Design review of a nanobody against a Staphylococcus pseudintermedius DUF7149 protein

The starting design was a 124-residue nanobody (VHH), modelled with its CDR2 and CDR3 loops against a mostly helical surface of the DUF7149 domain-containing protein from Staphylococcus pseudintermedius. All structures and outcomes here were computed, and experiments might tell a different story.

Target sequence, possibly a single domain of the protein: MMSKEKLNTKAFQEIIAYYLNERLIYKNLEIKKVIITNGLSWFIIEAKEIEKYFFKNKNLIDLVTKFYNNQLSSNKTDFLYSEVIAPEIDKSIEKGITIAHFDLRHALKQGDKIEIKKII

Starting nanobody: QVQLQESGGGLVQAGGSLRLSCATSTHLSDLTYMAWFRQAPGKEREFVAVLRLRLDLTDYANSVKNRFTISRDNAKNTVYLQMNSLKPEDTAVYYCAAKGGSSYWRIPENYDNWGQGTQVTVSS

The two are predicted to dock like this:
Amino acid sequence: MMSKEKLNTKAFQEIIAYYLNERLIYKNLEIKKVIITNGLSWFIIEAKEIEKYFFKNKNLIDLVTKFYNNQLSSNKTDFLYSEVIAPEIDKSIEKGITIAHFDLRHALKQGDKIEIKKII
Amino acid sequence: QVQLQESGGGLVQAGGSLRLSCATSTHLSDLTYMAWFRQAPGKEREFVAVLRLRLDLTDYANSVKNRFTISRDNAKNTVYLQMNSLKPEDTAVYYCAAKGGSSYWRIPENYDNWGQGTQVTVSS
Repeated sequence: MMSKEKLNTKAFQEIIAYYLNERLIYKNLEIKKVIITNGLSWFIIEAKEIEKYFFKNKNLIDLVTKFYNNQLSSNKTDFLYSEVIAPEIDKSIEKGITIAHFDLRHALKQGDKIEIKKII
Repeated sequence: QVQLQESGGGLVQAGGSLRLSCATSTHLSDLTYMAWFRQAPGKEREFVAVLRLRLDLTDYANSVKNRFTISRDNAKNTVYLQMNSLKPEDTAVYYCAAKGGSSYWRIPENYDNWGQGTQVTVSS
């Protein structure tokens, strides 16, 4: 489960893979944000950040392209997530990717106000 | 628990070559990365090279690109660092490191298994 203490989760890996597939295969420029949530805890990443840390990473894009062309040692999606995407998520966190976070439980305790806090 | 043993260090003149070896106690297929780091006196441990075993890909620090080559011998469970065109600034203790899960490979703190190190000294 994604948390402020553990960002590099399967959910994060999946949404990055989805974004890259939309950009590479379908040429989709309409995704403006990605959201990872369990209904109460929300993590939001702007497309601009995903472009900067993932889509503009030529080595990553080459590997993702090879994966979809069946040119890697495995065609299983868990291989893509763990061997290709996950290290790049760690690298992006080290380099300062912006991920917004809020927790609806804390906002409800403070009345009707919701505060969105930057976690990176 | 993976045990790593470096060998092949020594004294060499500038422009010379050395090959370091890192023998592992496990099959390389059980690992994700095998990497070399180095530490010069008074400096932080720095990334040198990695072999991403499951993708059969490599990465190098800019300071050693085109001079150093990381490779492996799966039958011997050994990884090598071929060091060519050595310079005095390559003088350091060289450490082998290994890791079984995926994370960014250039960060020493992401590695759980380390060798004892082997000294490389490059004289001018």

Numbering runs sequentially along each chain and follows no antibody scheme. In the binder's CDR2, R52 hydrogen bonded to the backbone of target E83, while R54 formed a salt bridge with E83 and a backbone hydrogen bond with target S73. Binder L55 rested against target L63, L72 and F79, and binder L57 also met L63. In CDR3, Y104 lay against target D90 and K91, W105 against target P87, and I107 against target E94. Each round mutated the best design so far, called the parent sequence, and was judged against it.

Round 1 changed Y to S at position 104, where the tyrosine had leaned on target D90 and K91 and made a backbone hydrogen bond to D90. The variant ranked worse and was dropped. Serine only grazed D90, and a new contact between binder R54 and target F79 did not compensate. The broad ring probably covered a stretch of helix that serine could not reach.

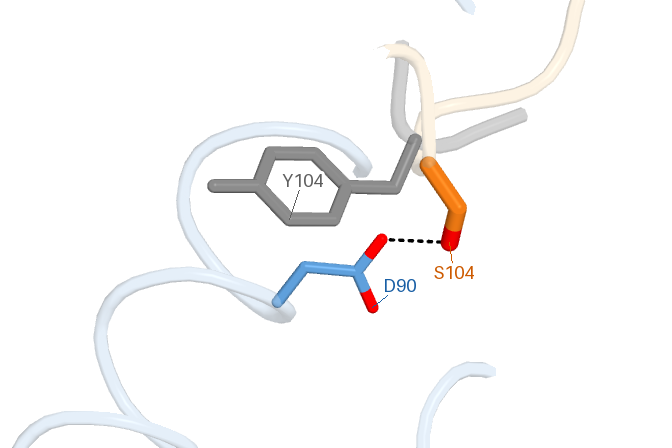
Y to S at position 104 near target D90, with the old binder laid onto the new pose, the old side chain in gray, the new one in orange and target residues in blue. Throughout, dashed lines are the polar contacts of just the one model drawn; the description keeps to bonds found in a majority of the models.

Round 2 combined R to N at position 54 with L to G at position 57. The arginine had engaged target S73 and E83, and the leucine target L63. The pair was predicted to be strongly deleterious, and no reliable binding mode emerged. Asparagine cannot form a salt bridge and glycine has no side chain to bury, so either could have been responsible.

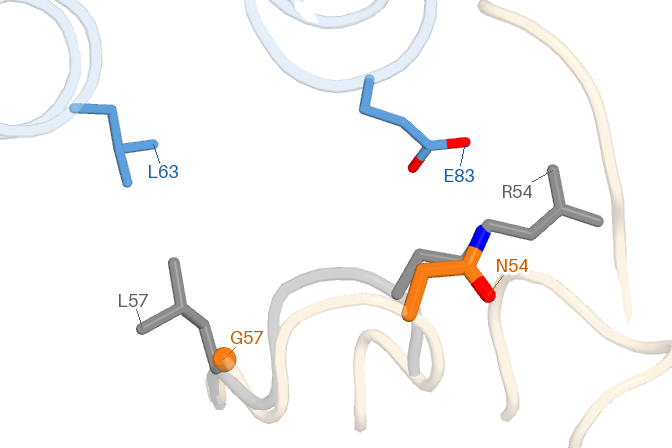
R to N at position 54 and L to G at position 57, laid onto the earlier design's pose, with target L63 and E83.

Round 3 changed L to I at position 57, the residue resting on target L63. The modelled interface improved, and this variant became the parent sequence. Isoleucine kept the same partner. Its branching nearer the backbone may have fitted better, although the contacts did not explain the gain.

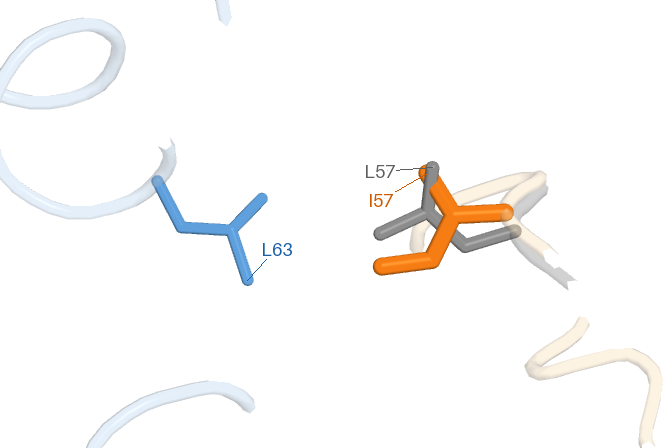
L to I at position 57 beside target L63.

Round 4 made three mutations in CDR3: G to R at position 100, G to R at position 101 and S to A at position 103. Neither glycine had touched the target consistently, and the serine had only brushed target P87 and D90. The set was predicted to stabilize the complex and was carried forward. The arginines made no lasting contact, and alanine stayed as peripheral as serine. However, binder T32 and S102 gained hydrogen bonds to target E83, and S102 another to the backbone of target S82. Replacing flexible glycines may have settled the loop, or added positive charge may have suited the acidic surface, but no single mutation could be credited.

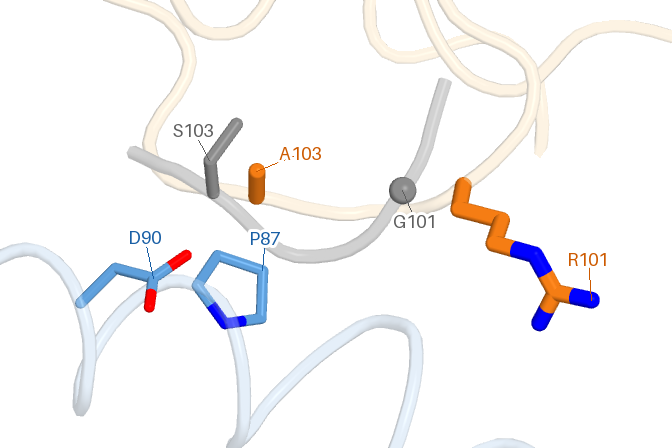
S to A at position 103 and G to R at position 101, with target P87 and D90.

Round 5 changed P to L at position 108, a CDR3 residue with no persistent target contact. The variant ranked far worse. Leucine did not engage the target either, but the nanobody shifted and its T32 lost the hydrogen bond to target E83. Proline restricts the backbone, so it may have been holding the loop in shape.

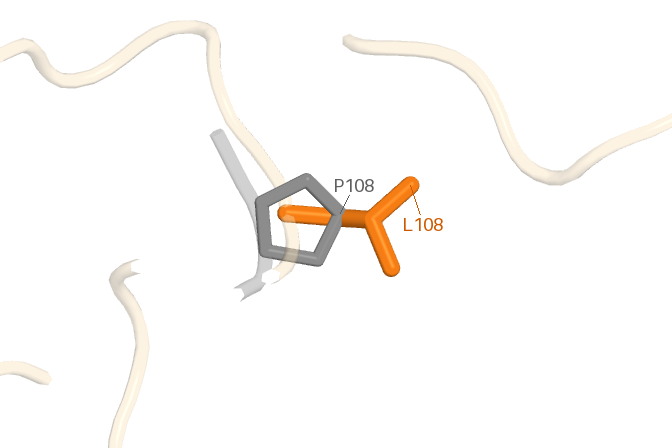
P to L at position 108, with no target residue near enough to draw.

Round 6 changed Y for the leucine in CDR2 that by then sat among target L63, L72, F79 and V84, that is, L to Y at position 55. This was predicted to destabilize the complex severely, and the nanobody could not be placed with confidence. The hydrophobic hollow probably lacked room for an aromatic ring.

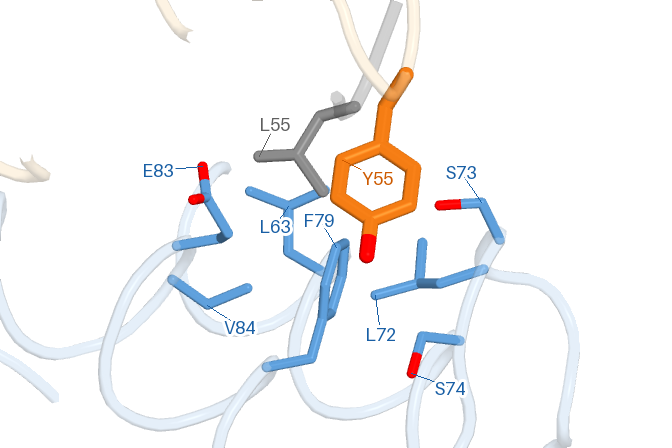
L to Y at position 55, laid onto the earlier design's pose, with target L63, L72, S73, S74, F79, E83 and V84.

Round 7 paired Y to W at position 33, in CDR1, with I to T at position 107. The tyrosine had just reached target P87, and the isoleucine had lain against target E94. The modelled interface deteriorated sharply, leaving no dependable pose. Tryptophan may have crowded the neighbouring loops, or threonine may have offered too little nonpolar surface.

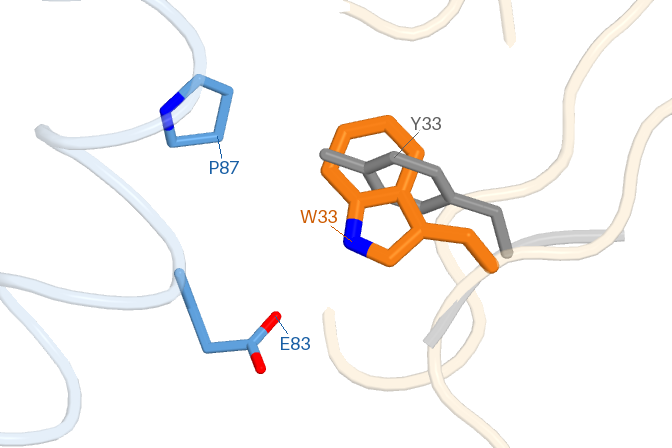
Y to W at position 33, with target E83 and P87.

Round 8 introduced I to D at position 107 and P to K at position 108. The isoleucine had contacted target E94, while the proline had stayed clear of the target. The result ranked far below the parent sequence. Aspartate put a negative charge close to E94, lysine found no partner, and binder Y104 stopped packing against target D90. Repulsion was a plausible cause, but losing the proline had already been costly by itself in round 5.

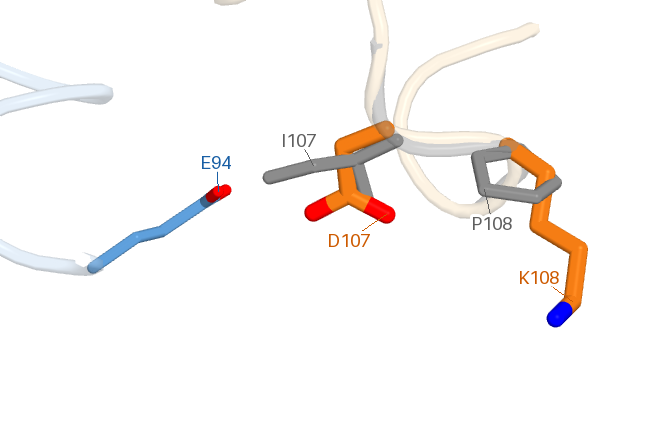
I to D at position 107 and P to K at position 108, with target E94.

Round 9 combined T to L at position 32, R to I at position 54 and Y to Q at position 104. The threonine had hydrogen bonded to target E83, the arginine had held target S73 and E83, and the tyrosine had covered target D90 and K91. Together the mutations were predicted to be highly deleterious. In a shifted pose, L32 skimmed target F79 and E83, I54 met target S74 and F79, and Q104 had no steady partner. Binder Y33 gained a hydrogen bond and packing with E83, and binder R52 a salt bridge to it. Meanwhile binder I57 left target L63, and binder S102 left target S82 and P87. The new interactions apparently could not replace those lost from both loops.

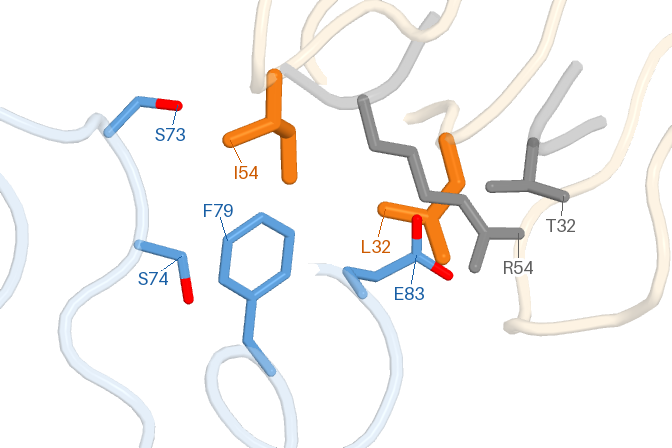
R to I at position 54 and T to L at position 32, with target S73, S74, F79 and E83.

Round 10 tried R to I at position 52 and S to Y at position 102. The arginine had bonded to the backbone of target E83, and the serine had bonded to target S82 and E83 while nestling against E83 and P87. A large destabilization was predicted, with no trustworthy pose. Isoleucine has no side-chain hydrogen bond donor, and tyrosine may have been too bulky so close to the helix.

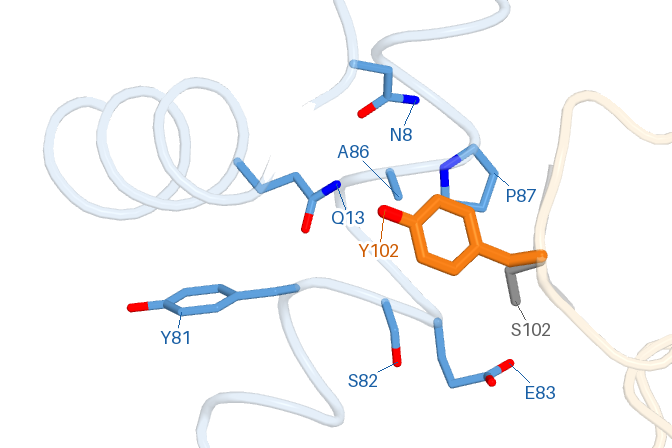
S to Y at position 102, laid onto the earlier design's pose, with target N8, Q13, Y81, S82, E83, A86 and P87.

Round 11 made the mutations R to Y at position 54, I to M at position 57 and Y to G at position 104. The old residues had contacted target S73 and E83, target L63, and target D90 and K91, respectively. The variant ranked far worse, and its placement was uncertain. Removing the salt bridge and the ring at 104 together was probably too much, which left the effect of methionine unknown.

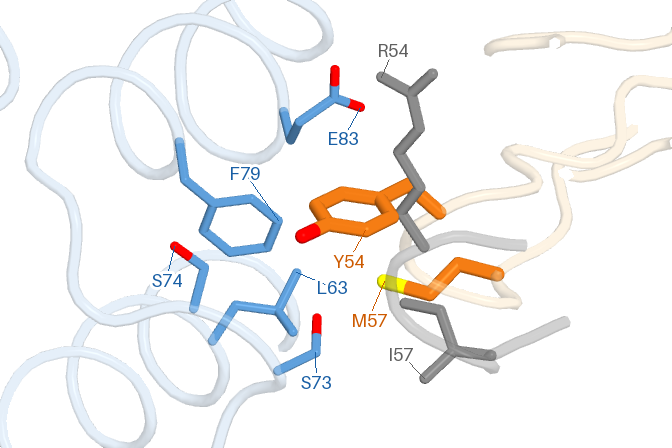
R to Y at position 54 and I to M at position 57, with target L63, S73, S74, F79 and E83.

Round 12 paired T to A at position 32 with A to G at position 103. The threonine had hydrogen bonded to target E83, and the alanine had lightly touched target P87 and D90. The pair was predicted to be beneficial and became the new parent sequence. A32 made no steady contact, G103 remained marginal, and binder S102 lost its bond to target S82 and its packing against P87. The contacts did not account for the improvement, though glycine may have eased backbone strain. The lost interactions were evidently dispensable in this model.

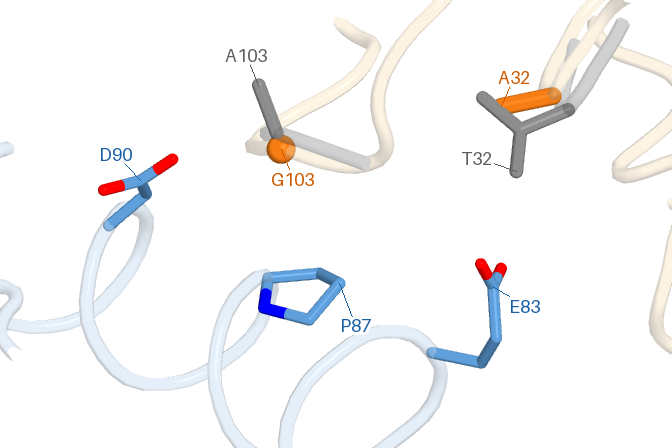
A to G at position 103 and T to A at position 32, with target E83, P87 and D90.

Round 13 changed L to F at position 55, amid target L63, L72, F79 and V84. The modelled interface deteriorated badly, and no convincing pose was found. Phenylalanine lacks the hydroxyl of the tyrosine tried in round 6, so their shared outcome pointed to ring size or shape more than polarity.

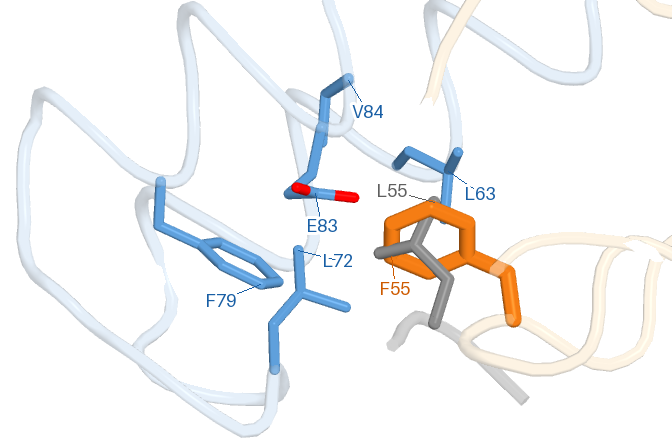
L to F at position 55, with target L63, L72, F79, E83 and V84.

Round 14 combined R to T at position 54 with S to K at position 102. Both old residues had engaged target E83, and the arginine also target S73. The mutations were predicted to destabilize the complex greatly, and the binding mode was unresolved. Lysine might in principle pair with E83, but it did not rescue a design lacking R54, perhaps because it was too long for the serine's site.

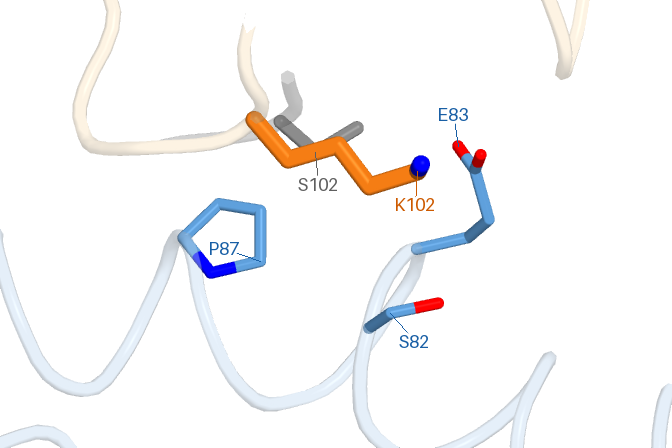
S to K at position 102, with target S82, E83 and P87.

Round 15 brought Y to H at position 33 and R to W at position 52. The tyrosine had grazed target P87, and the arginine had bonded to the backbone of target E83. The variant ranked far worse, without a credible pose. As in round 10, losing the arginine's hydrogen bond was a possible cause, but the accompanying mutation prevented a firm conclusion.

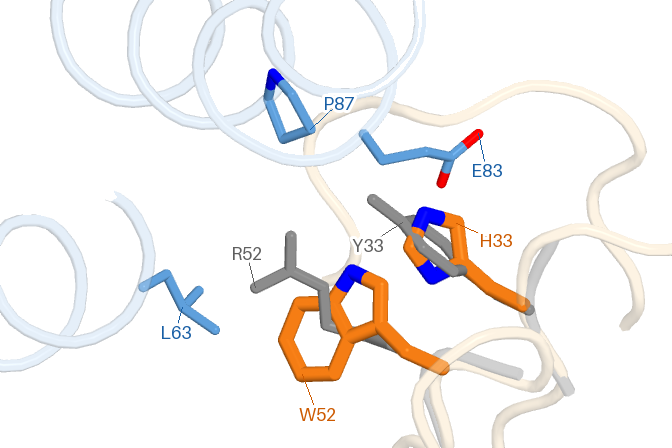
R to W at position 52 and Y to H at position 33, laid onto the earlier design's pose, with target L63, E83 and P87.

The best design overall came from round 12. It ranked far better than the start and had a confidently predicted interface. Its net mutations were T to A at position 32, L to I at position 57, G to R at positions 100 and 101, and S to G at position 103.

Final nanobody: QVQLQESGGGLVQAGGSLRLSCATSTHLSDLAYMAWFRQAPGKEREFVAVLRLRLDITDYANSVKNRFTISRDNAKNTVYLQMNSLKPEDTAVYYCAAKRRSGYWRIPENYDNWGQGTQVTVSS

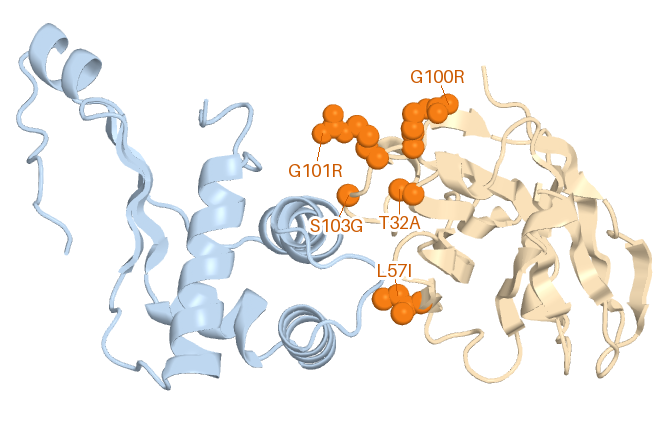
The whole final complex, with the target in pale blue, the binder in pale orange and side chains that differ from the start as orange spheres.

For this target, the predictions favored aliphatic side chains on the hydrophobic patch of L63, L72, F79 and V84: leucine at binder position 55, where aromatic rings were poorly tolerated, and isoleucine at 57. Around target E83 they favored hydrogen bond donors and positive charge, supplied by binder R52, R54 and the small S102. Every variant replacing one of these ranked far worse, though always alongside other mutations.

Farther along the helix, the favored design placed binder Y104 over target D90, K91 and E94, binder I107 against E94, and binder W105, which was never varied, on target P87. Away from the main contacts, it kept P108 and carried arginines at 100 and 101 with small residues at 32 and 103. The predictions argued against shrinking Y104 or replacing P108 and, less firmly, against placing an acidic side chain near target E94.